# Mutating an antibody Fv against a DUF2783 domain-containing protein

Target, a DUF2783 domain-containing protein from Tardibacter chloracetimidivorans: MEVQMPKALTEDERHILKRLNGDVSTSDLVQMLFDLAGHLERDGQLACAKLASVAAMRLERQETSIH

Starting antibody Fv: VH: QVQLQESGPGLVKPSETLSLTCAVSGYSIGDEYVHGWIRQPPGKGLEWIGSILSKSYTTYNPSLKSRVTISVDTSKNQFSLKLSSVTAADTAVYYCAGTHILEDTFDNWGQGTLVTVSS VL: QSVLTQPPSVSAAPGQKVTISCSGSSSNIGNYGVSWYQQLPGTAPKRLIYDNKPSSSGIPDRFSGSKSGTSATLGITGLQTGDEADYYCGTKDISGPIVFGGGTKLEIK

Heavy-chain residues carry the prefix H:, light-chain residues L:, and target residues none; numbering is sequential along each chain. All structures and binding outcomes here were computed, and none was measured.

The site was a helical surface mixing charged and hydrophobic side chains. H:D31 and H:E32 paired with R61, the latter also with R58. CDR-H2 covered F34, M57 and E60, CDR-H3 gathered around K50, and the light chain met E41 and R42. Each variant was made from the running best and compared with it.

## H: Y to W at position 57 and L to E at position 102

This double mutation underperformed in silico. In CDR-H2, H:W57 kept the tyrosine's packing on F34 but exchanged Q31 for D35. In CDR-H3, H:L102 had packed against K50, which H:E102 scarcely reached despite its complementary charge. H:L53 also lost M57. Either mutation could have been responsible.

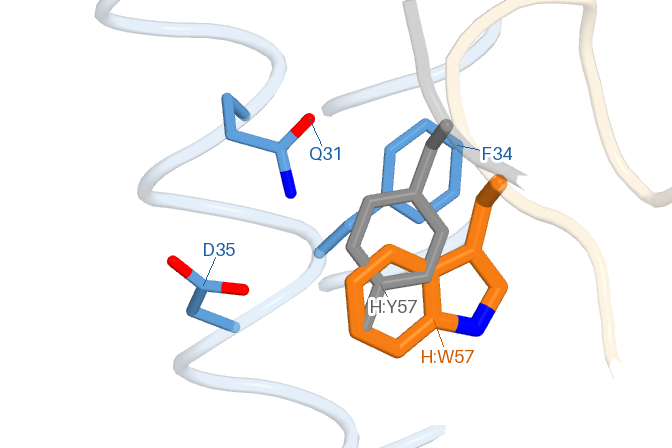
Y to W at H:57 beside Q31, F34 and D35, with the old side chain gray, the new one orange and target residues blue. Dashes in these pictures mark polar contacts in a single prediction; the discussion ignores those that don't recur across predictions.

## L: Y to S at position 32

The variant came out behind in the prediction. L:Y32, in CDR-L1, had both packed on E41 and hydrogen-bonded to it. Serine kept a hydroxyl but made no stable contact, probably because it was too short.

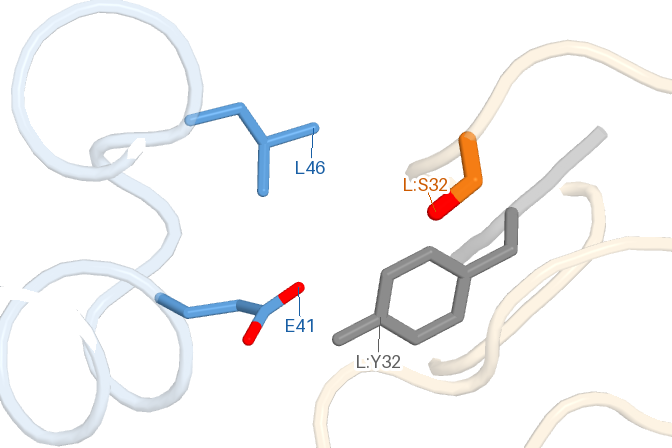
Y to S at L:32, with E41 and L46.

## H: G to I at position 30

The predicted outcome was essentially unchanged. In CDR-H1, glycine had only grazed R61; isoleucine packed against it, and L:K92 gained packing on E41. The extra contact brought no evident benefit, so the mutation was not kept.

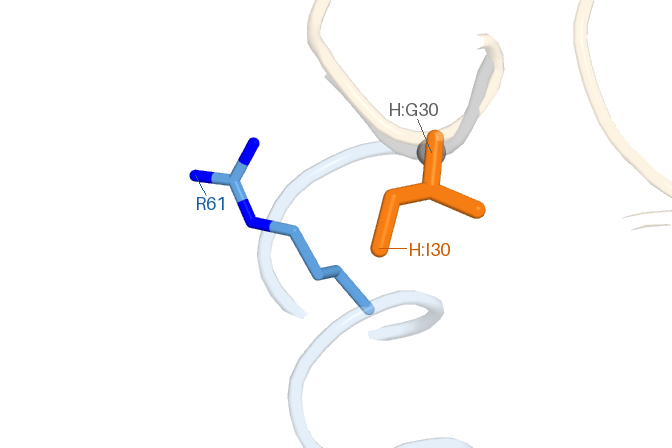
G to I at H:30, with R61.

## H: K to I at position 55

This CDR-H2 variant finished level in silico and was set aside. Isoleucine retained packing on E60 but lost the backbone hydrogen bond to it. H:S54 shifted from F34 to M57, H:Y57 gained a hydrogen bond to D35, and L:K92 packed on E41. Gains and losses may have cancelled.

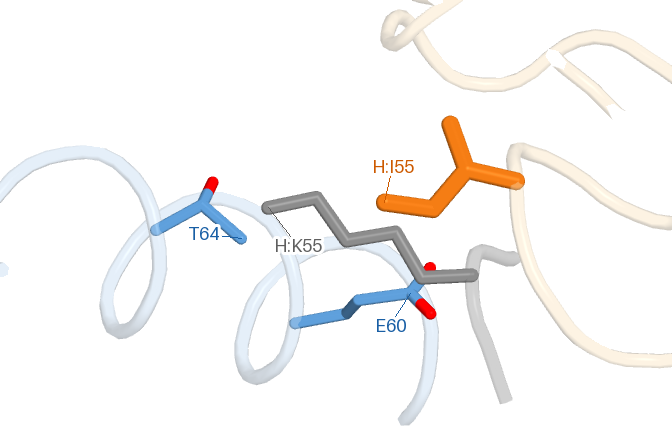
K to I at H:55, with E60 and T64.

## H: Y to I at position 57 and I to F at position 101

Together these mutations fell far behind in the prediction. H:Y57 had packed on Q31 and F34, while H:I101, in CDR-H3, had packed on S53 and M57 and bonded to K50 through its backbone. The variant could not be placed reliably, leaving each mutation's share unknown.

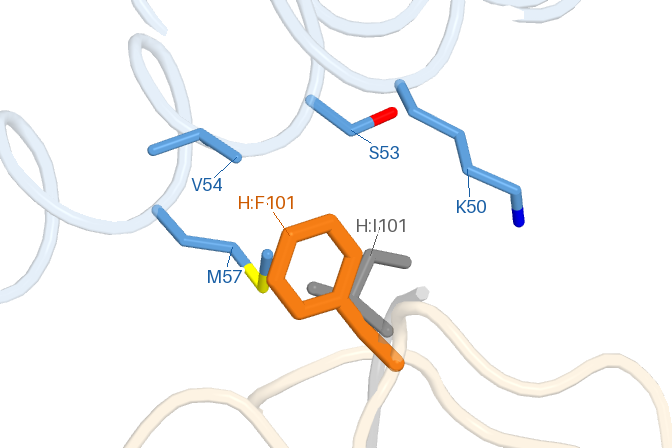
I to F at H:101, with K50, S53, V54 and M57.

## H: E to A at position 103 and D to A at position 104

The two CDR-H3 alanines underperformed badly in silico. H:E103 had made a backbone hydrogen bond to K50, and H:D104 a salt bridge. No dependable pose emerged. Losing negative charge near K50 plausibly outweighed any relief of repulsion between H:D104 and E41.

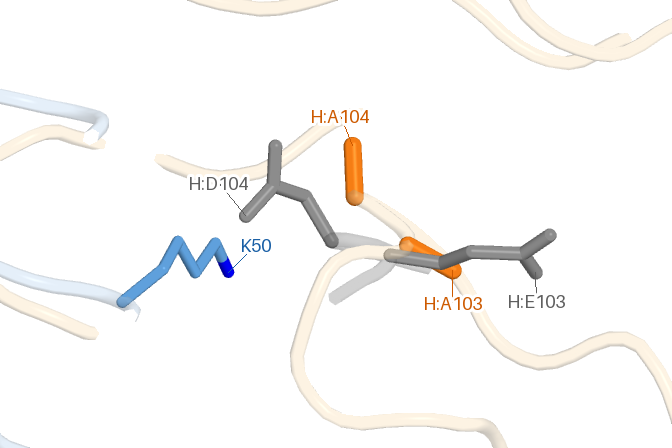
E to A at H:103 and D to A at H:104 near K50, with the variant laid onto the earlier design's pose.

## L: S to T at position 95

The prediction was about the same as before. Neither side chain at this CDR-L3 position touched the target consistently, and serine stayed.

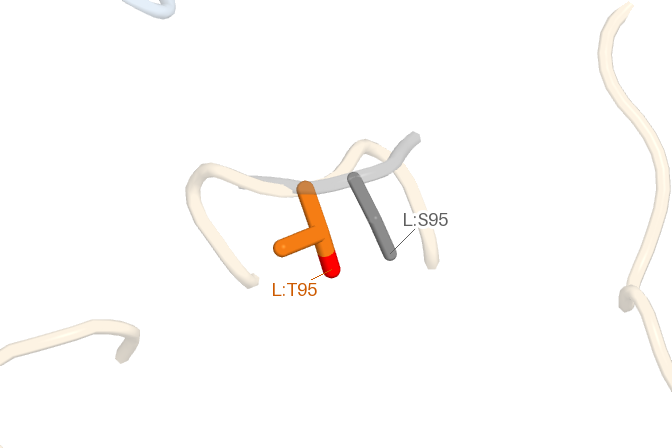
S to T at L:95, with no target residue close enough to draw.

## H: S to Y at position 54

Tyrosine came out behind in the prediction. In CDR-H2, H:S54 had packed on F34 and hydrogen-bonded to E60. The ring gave up both to lie against M57, E60 and R61, while H:L53 lost M57. The added bulk apparently disturbed its neighbour's fit.

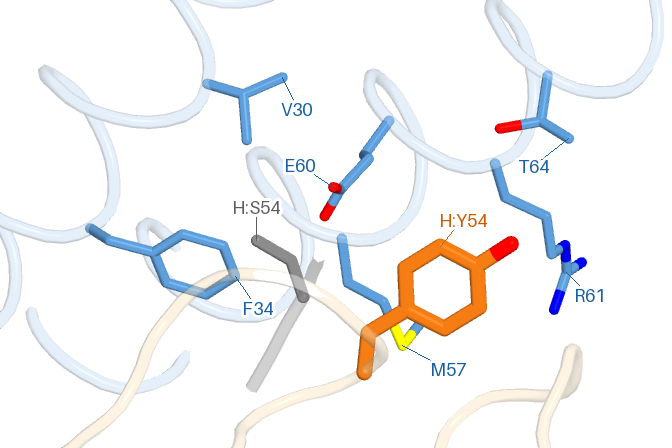
S to Y at H:54, with V30, F34, M57, E60, R61 and T64.

## H: S to V at position 54

Valine also underperformed in silico. Its pose was too uncertain to interpret, but it lacked serine's hydroxyl for E60, and its branching may have crowded the loop.

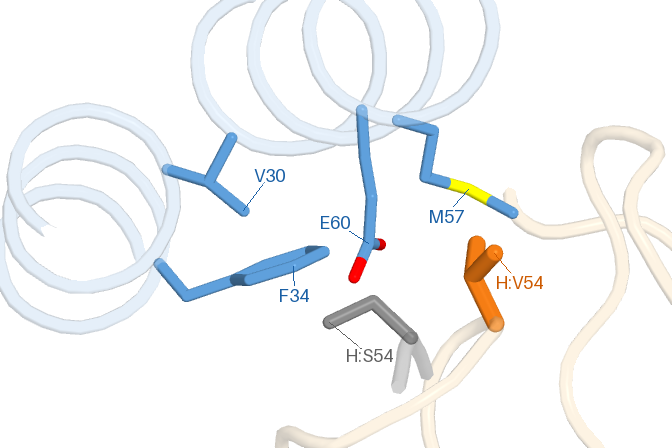
S to V at H:54, with V30, F34, M57 and E60.

## H: L to Y at position 53

This variant outperformed the running best in silico and replaced it. Like leucine, H:Y53 packed on F34 and M57 from CDR-H2, but an aromatic ring may have fitted these hydrophobic partners better. H:S54 moved from F34 to M57, H:K55 gained a hydrogen bond to T64, and H:I101 added packing on V54.

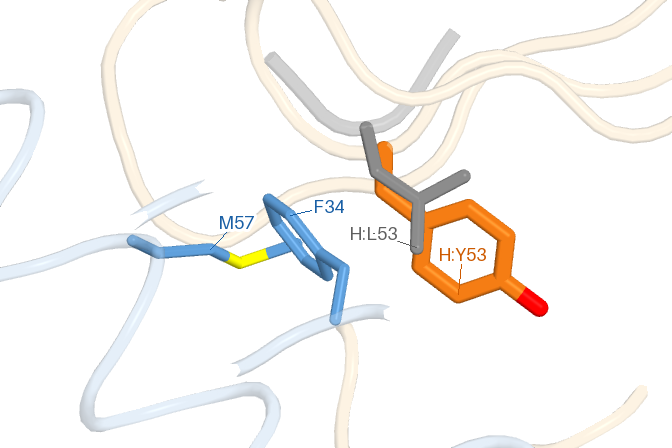
L to Y at H:53, with F34 and M57.

## H: Y to R at position 57 and L: Y to L at position 32

The pair came out far behind in the prediction. H:R57 kept F34 but traded tyrosine's contacts with Q31 and D35 for a salt bridge to E41. L:L32 retained L46 and lost E41. The backbone bonds to K50 from H:I101 and H:E103 gave way to one from H:L102. The rearrangement could not be assigned to either mutation alone.

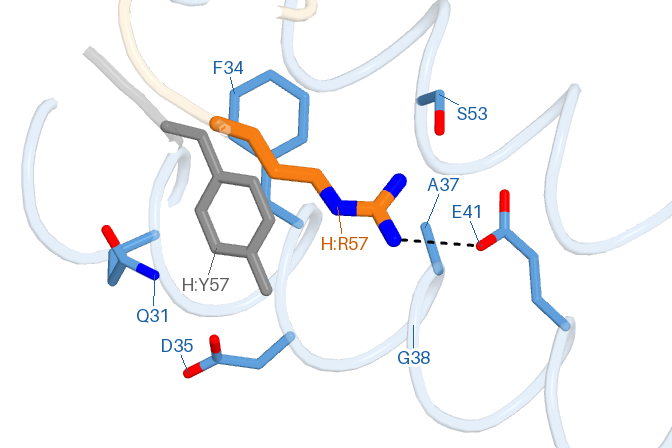
Y to R at H:57, with Q31, F34, D35, A37, G38, E41 and S53.

## H: S to V at position 54, beside H:Y53

In this background, valine underperformed by a wide margin in silico. Serine had packed on M57 and hydrogen-bonded to E60; its replacement again yielded no trustworthy pose. The result was consistent with limited room at this position.

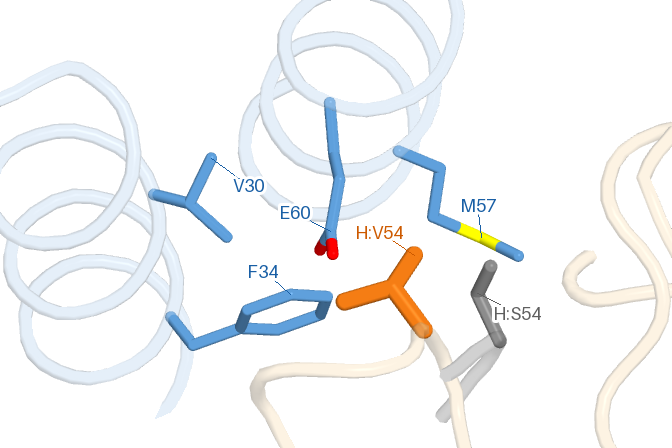
S to V at H:54, with V30, F34, M57 and E60.

## H: V to P at position 34

Proline landed far behind in the prediction. H:V34, in CDR-H1, had only brushed M57, so lost contact hardly explained the result. No reliable pose was obtained; proline, being rigid and lacking an amide hydrogen, may have distorted the backbone.

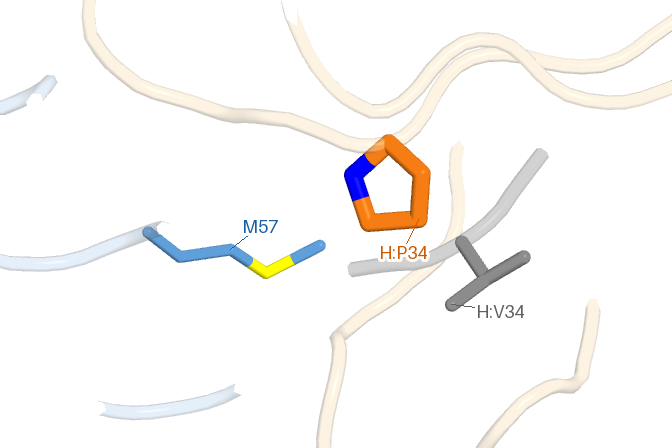
V to P at H:34, with M57.

## H: S to N at position 56 and D to E at position 104

This combination underperformed in silico. In CDR-H2, H:N56 lost serine's hydrogen bond to E60 and only skimmed S27, Q31 and E60. H:K55 lost E60 and T64, and H:S54 returned from M57 to F34. H:E104 preserved the K50 salt bridge and stayed near E41. The losses pointed toward CDR-H2, although neither mutation was tested alone.

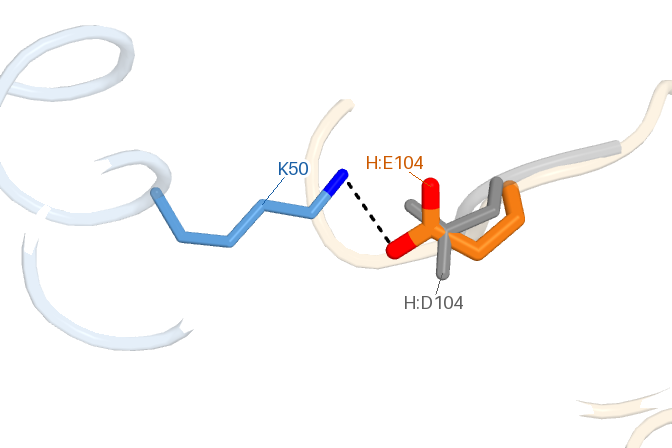
D to E at H:104, with K50.

## H: S to G at position 54 and K to I at position 55

The variant came out ahead in the prediction and became the running best. Glycine gave up serine's hydrogen bond and barely met M57 or E60. H:I55 kept packing on E60 and lost lysine's bond to T64, while both it and H:S56 gained backbone hydrogen bonds to E60. Glycine's flexibility may have let the backbone settle around the carboxylate, but the two contributions were not separated.

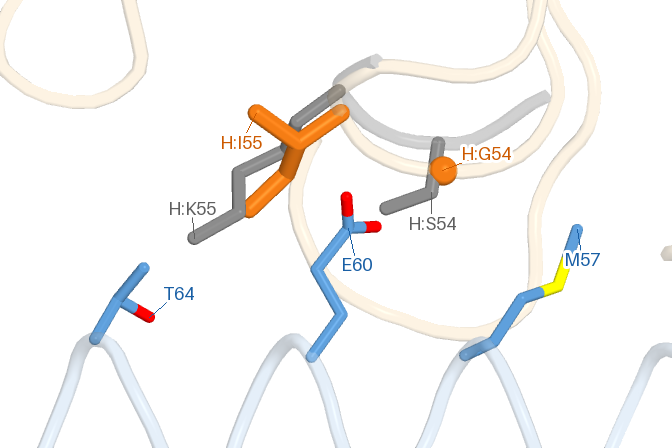
S to G at H:54 and K to I at H:55, with M57, E60 and T64.

## H: Y to R at position 57

Arginine outperformed tyrosine in silico and was carried forward. H:R57 kept the packing on F34, hydrogen-bonded to Q31 and formed a salt bridge with D35, a good match for a long side chain with a charged tip. H:I55 gained T64 and H:S56 bonded to Q31. The earlier arginine had reached E41 instead, but that variant lacked L:Y32, H:G54 and H:I55, so context evidently mattered.

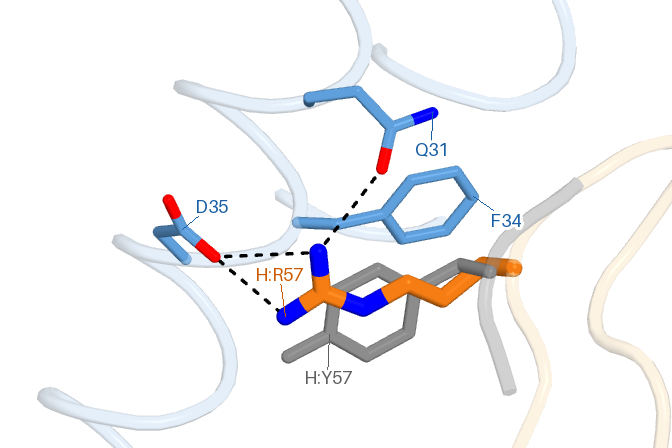
Y to R at H:57, with Q31, F34 and D35.

## H: I to S at position 55

Serine came out behind in the prediction. It kept the backbone bond to E60 and added a side-chain bond, but lost packing on E60 and T64. H:S56 and H:R57 both released Q31, and the D35 salt bridge disappeared.

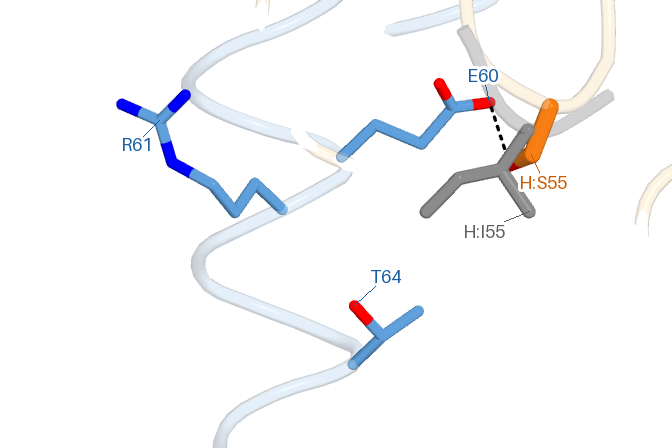
I to S at H:55, with E60, R61 and T64.

## H: I to K at position 55

Restoring lysine underperformed in silico. It retained both E60 contacts but not T64, and the same bonds to Q31 and D35 vanished. Isoleucine, neutral in the starting design, thus appeared to matter once it could support H:S56 and H:R57.

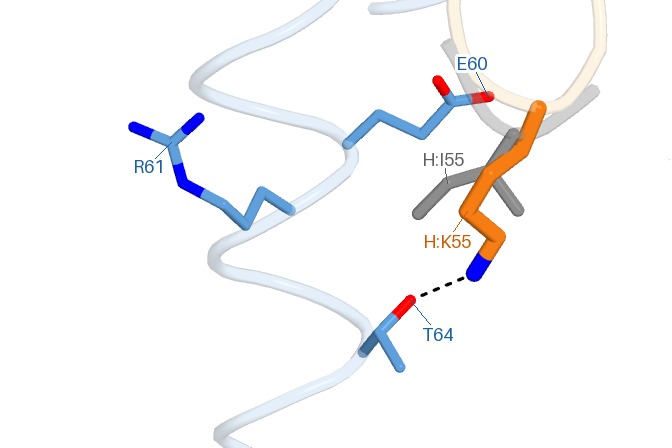
I to K at H:55, with E60, R61 and T64.

## The final design

The overall best carried four mutations, all in CDR-H2, giving H:Y53, H:G54, H:I55 and H:R57. It came out far ahead of the start in the prediction, with a confidently modelled interface.

Final sequence: VH: QVQLQESGPGLVKPSETLSLTCAVSGYSIGDEYVHGWIRQPPGKGLEWIGSIYGISRTTYNPSLKSRVTISVDTSKNQFSLKLSSVTAADTAVYYCAGTHILEDTFDNWGQGTLVTVSS VL: QSVLTQPPSVSAAPGQKVTISCSGSSSNIGNYGVSWYQQLPGTAPKRLIYDNKPSSSGIPDRFSGSKSGTSATLGITGLQTGDEADYYCGTKDISGPIVFGGGTKLEIK

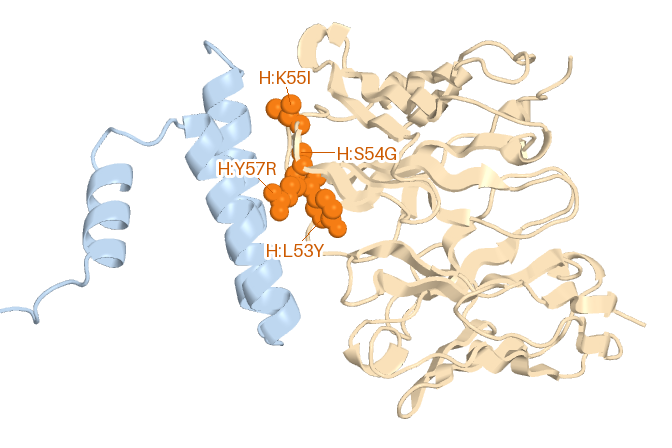
The final complex, with the target pale blue, the binder pale orange and side chains that differ from the start as orange spheres.

## What the target wants from a binder

The predictions favored an aromatic ring at H:53 against F34 and M57, little or no side chain at H:54, and isoleucine at H:55 on E60 and T64. In that setting, H:S56 bonded to Q31 and E60, and H:R57 joined Q31, F34 and D35.

The rest of the modelled interface relied on acidic H:D31 and H:E32 facing R58 and R61, hydrophobic H:I101 and H:L102 along K50, S53 and M57, and a carboxylate at H:104 for K50. L:Y32 supplied reach and a hydroxyl for E41, alongside the charge of L:K92 and the packing of L:I94.

The predictions disfavored bulk or branching at H:54, proline at H:34, shortening L:Y32 to serine, and removing both CDR-H3 acids. Extra contact or an extra hydrogen bond was not enough by itself; the favored mutations also preserved or extended their neighbours' contacts.